Biochemist: The target is a polymerase nucleotidyl transferase domain-containing protein from Ferroplasma sp. Type II: MPINEEIEIRREKHKRTLNLLNQYATELSRELGNVTFILFGSYARGDFNLWSDIDIIVISDKFKNIRFLDRPYILPELYDEINYADIICWDYMEAQKMLLKPSWKEALKNSITIKDDYKLM

The starting minibinder has 66 residues: SSEEKEFAKKLVEIIIKAKENLSPEELKEIVAPIAEIVKSKGLVGEFAKIQSLMGVDPDEIDDYLQ

In silico complex, binder last:
Amino acid sequence: MPINEEIEIRREKHKRTLNLLNQYATELSRELGNVTFILFGSYARGDFNLWSDIDIIVISDKFKNIRFLDRPYILPELYDEINYADIICWDYMEAQKMLLKPSWKEALKNSITIKDDYKLM
Amino acid sequence: SSEEKEFAKKLVEIIIKAKENLSPEELKEIVAPIAEIVKSKGLVGEFAKIQSLMGVDPDEIDDYLQ
Repeated sequence: MPINEEIEIRREKHKRTLNLLNQYATELSRELGNVTFILFGSYARGDFNLWSDIDIIVISDKFKNIRFLDRPYILPELYDEINYADIICWDYMEAQKMLLKPSWKEALKNSITIKDDYKLM
Repeated sequence: SSEEKEFAKKLVEIIIKAKENLSPEELKEIVAPIAEIVKSKGLVGEFAKIQSLMGVDPDEIDDYLQ
């Protein structure tokens, strides 16, 4: 595959993925109300490959009384065109704490905030 | 990289196993050097992500990642 075609395919996939995540943010708002939605990791930096997971954080008070590992299951399904996403779900108070931690500041370096109803970013 | 993700995952798995089998004092002895390795390899962010995905309480470990 010529190098120019490979670069173009990655750019198109990146743009398509961001468009799908923007559409998904609309569905998140419909289901959850106020939401903060963050893309991070290799997709946010632009250094992903075809096998890279999509790393996202969803912040909503709807998670408050749900066990941490159960929270992704209350979300609308991601589109089939998105291969696999690692989804981390925080309520508002948890997000305030986590975003101050040095470890999470490092993890969110160059992140893209898709929606920020809670004004956390 | 996938190598960095896999390495960080192994370190989290070691902590999980250690937590299941060790006293709090013994656990501190294992976690401190793991935290130093994580910091020295520039994996703090990847480690935080993997801990969350595996359900590990970050408050137990983050003090060592400072």

Where does it sit?

Structural biologist: Across the target's strand residues D55, D86 and I88 and a neighboring stretch from M98 to E106. Binder helix 3 covers much of this site, with K49 pairing with target D55. From helix 1, binder K5 pairs with target D53 and D86, while helix 4 reaches target K101 and S103. All structures and binding effects here are computed estimates awaiting experimental confirmation.

Biochemist: How do the binder mutations K5R, M54Q and D62Q together change binding?

Structural biologist: They are predicted to erode it. D62 hydrogen-bonded to target S103, K5 made salt bridges, and M54 had no consistent partner. The mutant cannot be placed reliably, so the cause is unclear.

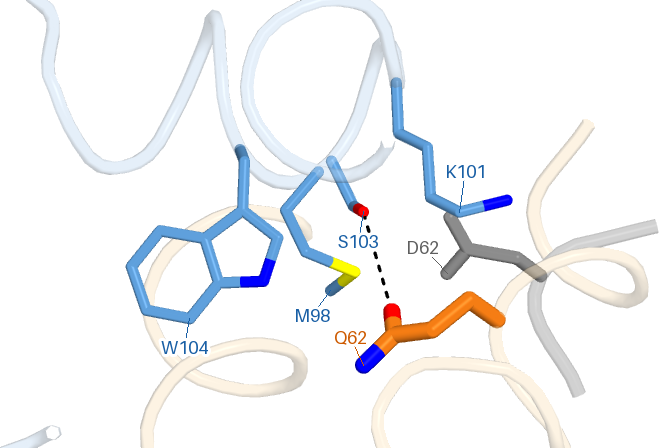
D62Q near target K101, S103 and W104, with the old side chain gray, the new one orange and target residues blue. The close-ups each come from a single predicted structure, whose polar contacts are dashed; the text goes by what most predictions agree on, which may be fewer bonds.

Biochemist: Does A8L, V44I and D62Q retain, exceed or fall short of the starting design's binding?

Structural biologist: It exceeds it in the prediction and becomes the running best. In helix 3, I44 meets target S103 and E106 as valine did, with more nonpolar surface. Q62 loses its hydrogen bond, and L8 stays off the interface. Binder S52 and P58 newly reach target F68, suggesting closer seating, though no single mutation can take credit.

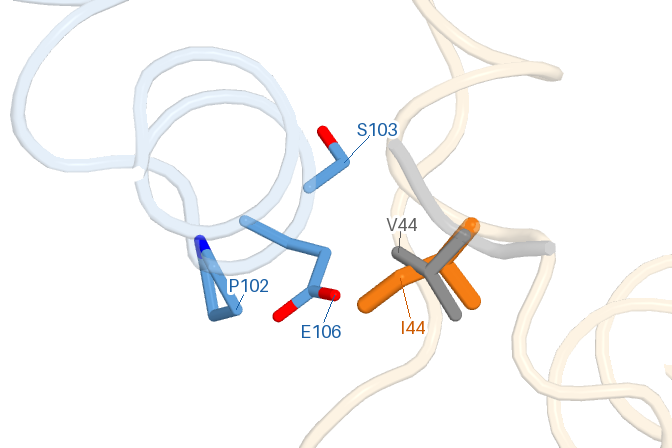
V44I beside target P102, S103 and E106.

Biochemist: Would K5R, S52Q and M54Q raise or lower binding relative to that?

Structural biologist: Lower it, the model suggests. In helix 3, Q52 keeps serine's contacts with target F68 and I88, reaches W104 and hydrogen-bonds to W90. R5 adds a bridge to target D86, though binder D63 loses a hydrogen bond to target S103. Q54 touches nothing consistently, so losing methionine may harm the binder's own packing.

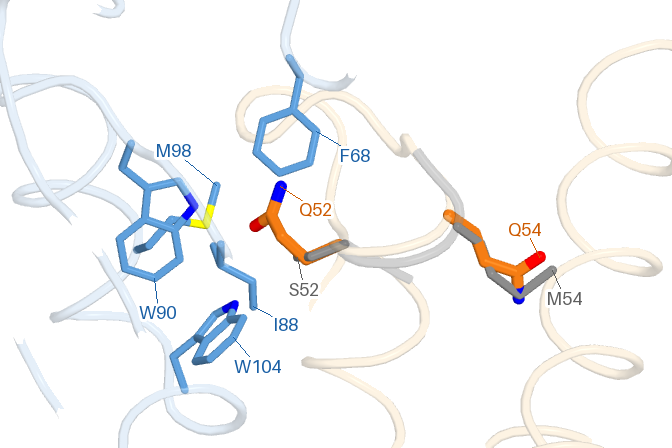
S52Q and M54Q, with target F68, I88, W90 and W104.

Biochemist: Does the S1P and S52G mutant bind less well than the running best?

Structural biologist: Yes, far less well by prediction, with no dependable placement. Position 1 was off the interface, whereas S52 lay against target F68 and I88. Glycine removes that side chain and may loosen helix 3.

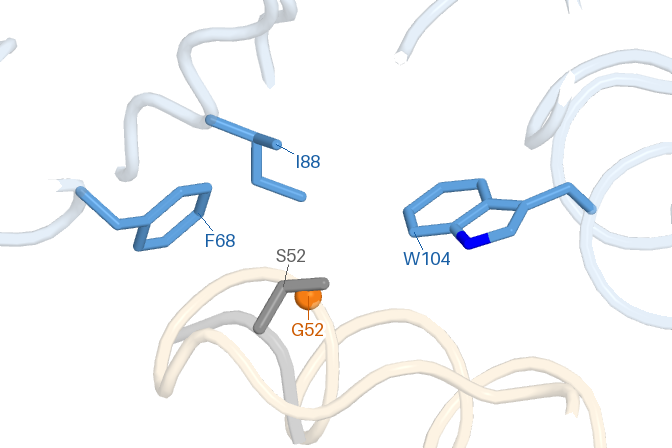
S52G near target F68, I88 and W104.

Biochemist: Would K5L with K49V disrupt binding?

Structural biologist: Yes, severe disruption is predicted, and the complex is left uncertain. K5 paired with target D53, while K49 rested on target F40 and paired with D55. Nonpolar replacements cannot form salt bridges, which plausibly matters on this acidic patch.

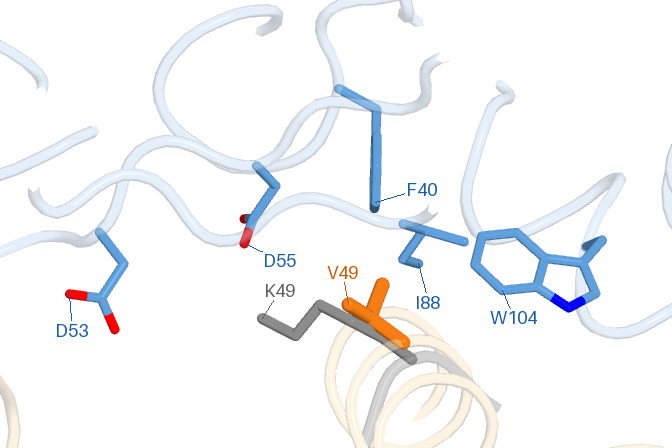
K49V near target F40, D53 and D55.

Biochemist: What do I44D and L53N do to binding?

Structural biologist: They sharply erode predicted binding, leaving no trustworthy arrangement. I44 lay against target S103 and E106, and L53 against target D86 and I88. Both helix 3 positions turn polar, and aspartate might also repel E106.

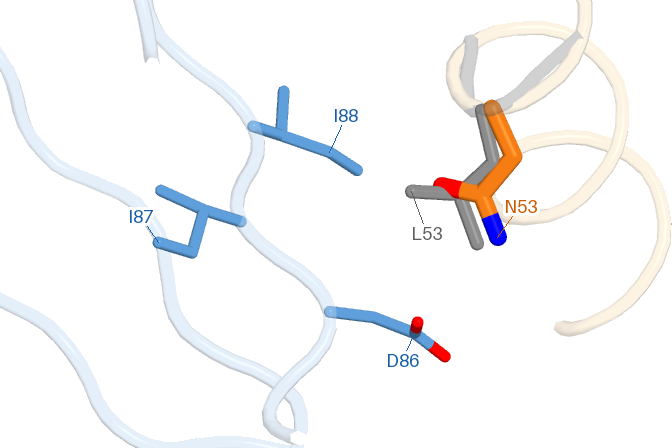
L53N overlaid on the earlier design's pose, beside target D86, I87 and I88.

Biochemist: Does G55N, P58E and I61V match the running best?

Structural biologist: It falls far short in the model. In the binder's loop, N55 touches target F68 and L69 more fully than glycine did. But E58 only grazes the region around target M98, where proline sat against F68, E94 and M98. V61, in helix 4, loses M98 too. Less nonpolar cover, or a loop that needs glycine's flexibility, could explain it.

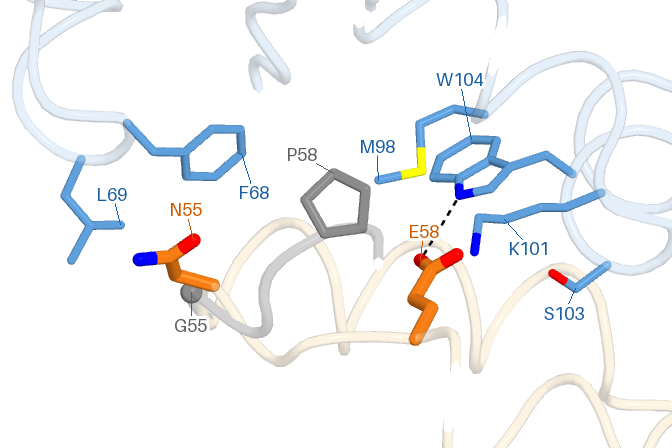
P58E and G55N near target F68, L69 and M98, with the old binder overlaid on the new pose.

Biochemist: Would A48I with G55F raise or lower binding?

Structural biologist: Lower it greatly, the prediction says, with no credible docking. A48 in helix 3 sat against target W104, and binder G55 just brushed target F68 and L69. Bulky replacements may simply not fit.

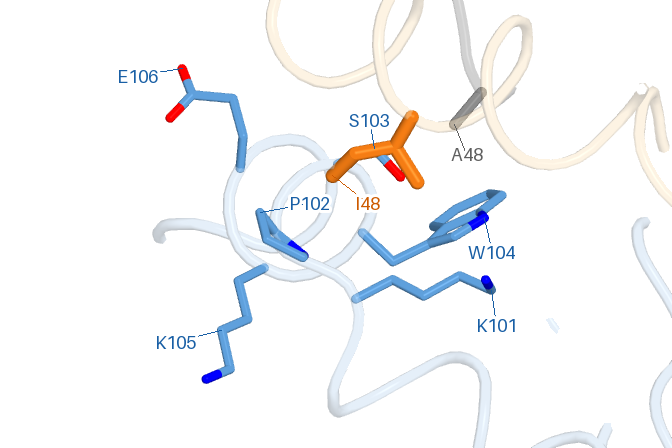
A48I overlaid on the earlier design's pose, near target S103, W104 and E106.

Biochemist: Does I44V, S52Q and P58D bind less well?

Structural biologist: Yes, it is expected to. Q52 again hydrogen-bonds to target W90, but V44 loses target E106 and D58 loses all of proline's contacts. Binder D63 also lets go of target P102 and S103, although Q62 picks up S103. The losses apparently outweigh the gains.

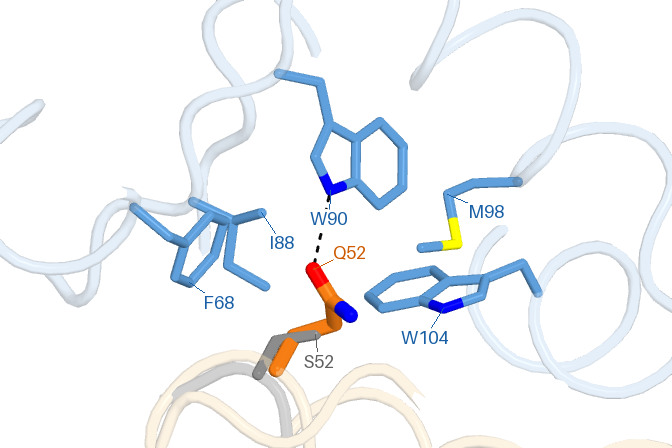
S52Q among target F68, I88, W90 and W104.

Biochemist: Would I44F, L53V and L65I disrupt binding?

Structural biologist: Yes, heavily, as modelled. F44 trades target E106 for P102, the shorter V53 loses target I88, and I65 in helix 4 loses target P102. All remain hydrophobic, so shape seems to matter as well.

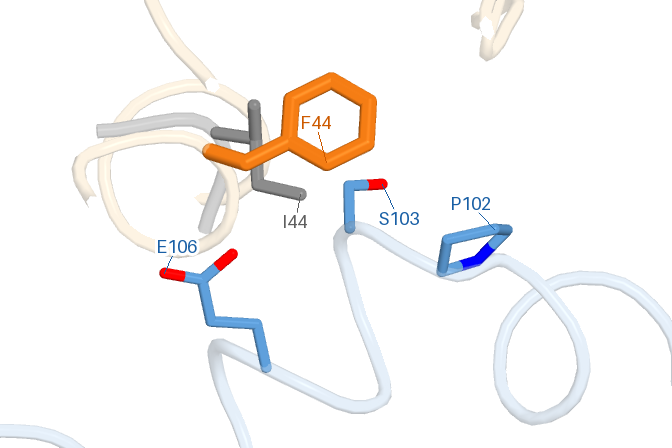
I44F beside target P102, S103 and E106.

Biochemist: How do K5R, S52Q and P58V change binding?

Structural biologist: They boost predicted binding, giving a new running best. Q52 again reaches both target tryptophans and hydrogen-bonds to W90. R5 pairs with target D86 instead of D53, binder K49 also gains D86, and binder D57 and D59 pair with target K101. V58 gives up proline's contacts, and binder L53 loses target I88. The earlier mutant with K5R and S52Q carried M54Q instead, so keeping methionine, adding valine, or both makes the difference.

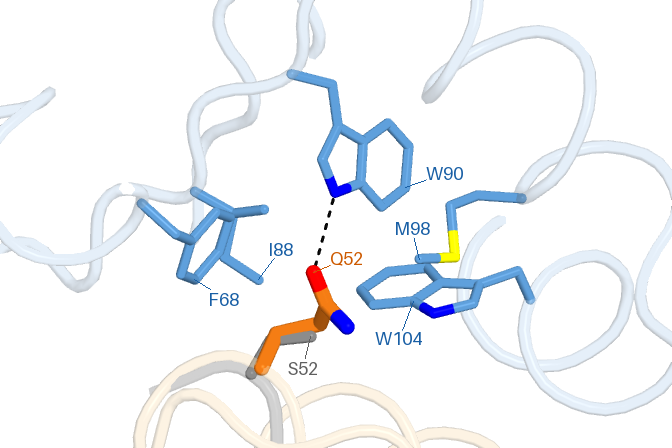
S52Q with target F68, I88, W90, M98 and W104.

Biochemist: Does adding S1P and L22G retain, exceed or fall short of that binding?

Structural biologist: It exceeds it computationally, and both are carried forward. Neither loop position has a lasting target contact before or after, so the contacts don't explain the gain. It does suggest that S52G was the liability when paired with S1P.

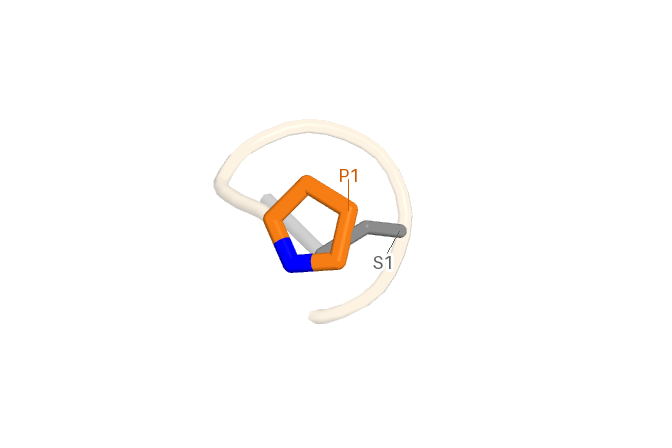
S1P, with no target residue close enough to draw.

Biochemist: Would E46D, K49R and D59P raise or lower binding?

Structural biologist: Lower it steeply, by prediction, and no reliable complex emerges. Binder E46 sat near the like-charged target D55, and aspartate keeps that charge. Arginine may not fit where K49 bridged target D55 and D86. Proline removes D59's bridge to target K101 and could alter helix 4.

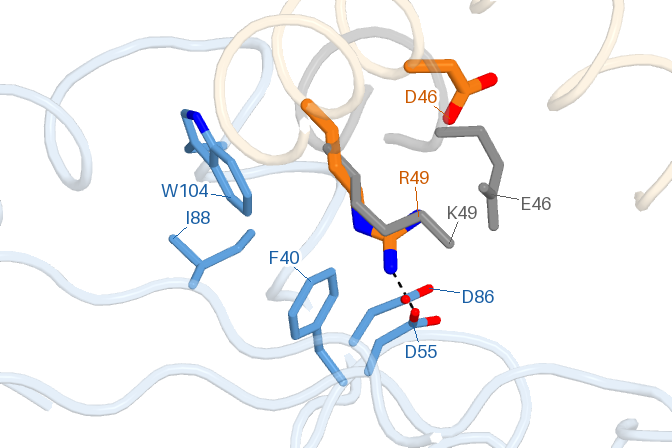
K49R and E46D near target F40, D55 and D86.

Biochemist: Does R5K, D57S and Q62N bind less well?

Structural biologist: Yes, according to the model. K5 keeps the bridges R5 now makes to target D53 and D86, but S57 loses aspartate's bridge to target K101. In the running best, Q62 touches target K101 and P102 and hydrogen-bonds to S103; the shorter N62 keeps all but K101. A looser hold on that lysine is a plausible cause.

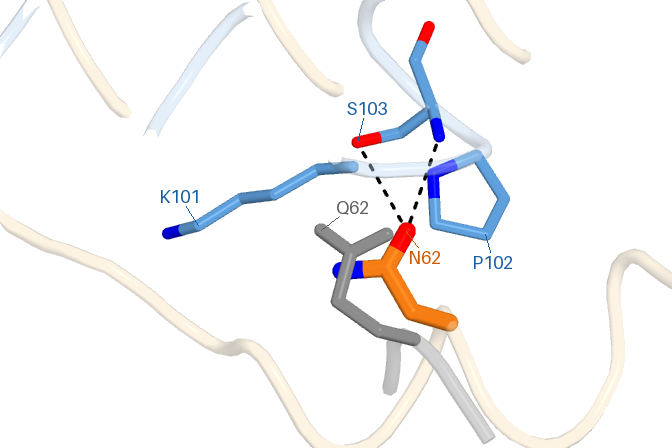
Q62N beside target K101, P102 and S103.

Biochemist: Would K49A, D57Y and D59E disrupt binding?

Structural biologist: Yes, drastically in the prediction, with the binder's position unresolved. Alanine cannot replace K49's bridges to target D55 and D86 or its contact with F40. Tyrosine removes one charge facing target K101, while glutamate keeps the other on a longer arm.

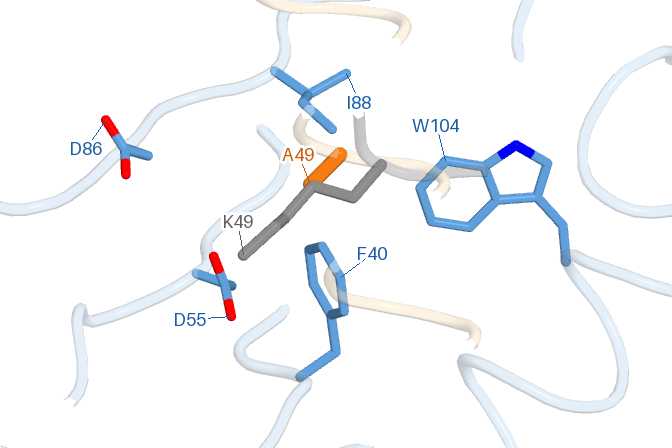
K49A near target F40, D55 and D86.

Biochemist: What do L27F and I30V do to binding?

Structural biologist: They are predicted to erode it badly. Both helix 2 positions stay off the interface, yet binder K49 loses target D86 and binder L65 loses target S103. Altered packing within the binder may shift its contact helices.

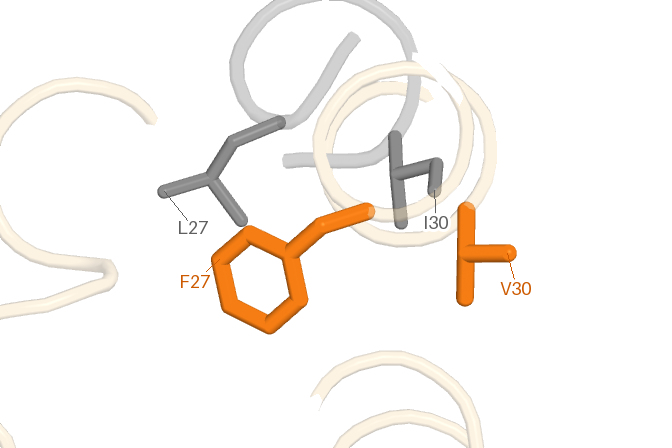
L27F and I30V, with no target residue close enough to draw.

Biochemist: Which design is best overall?

Structural biologist: The one carrying S1P, K5R, A8L, L22G, V44I, S52Q, P58V and D62Q. It is predicted to bind far better than the start, with a confidently modelled interface: PSEEREFLKKLVEIIIKAKENGSPEELKEIVAPIAEIVKSKGLIGEFAKIQQLMGVDVDEIQDYLQ

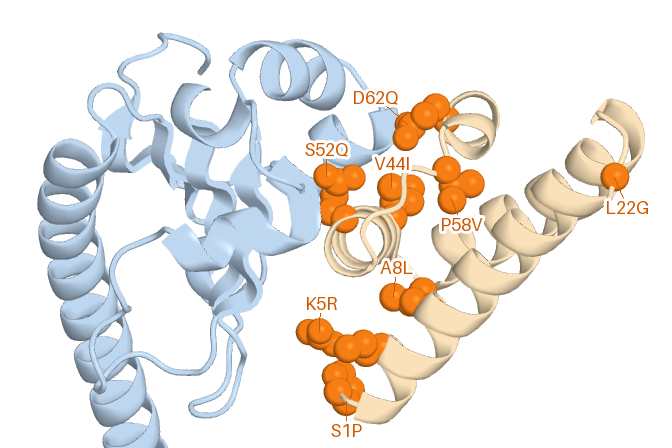
The final complex, with the target pale blue, the binder pale orange and side chains changed from the start as orange spheres.

Biochemist: So what does this target want?

Structural biologist: The predictions favor positive binder side chains, R5 and K49, facing target D53, D55 and D86, and negative ones, D57 and D59, facing target K101. Along binder helix 3, they favor isoleucine at 44 against target S103 and E106, a small alanine at 48 against target W104, and leucine at 53 by target D86. Glutamine at 52 suits the target's aromatic cluster and hydrogen-bonds to W90, though it doesn't guarantee improvement. Binder Q62 hydrogen-bonds to target S103, with binder L65 and Q66 covering S103 and P102.

They disfavor replacing binder K49, M54 or G55, bulk at 48, glycine at 52, aspartate or phenylalanine at 44, shorter side chains at 53, acids at 58, and repacking helix 2. Every mutant combines several mutations, so these preferences remain inferences.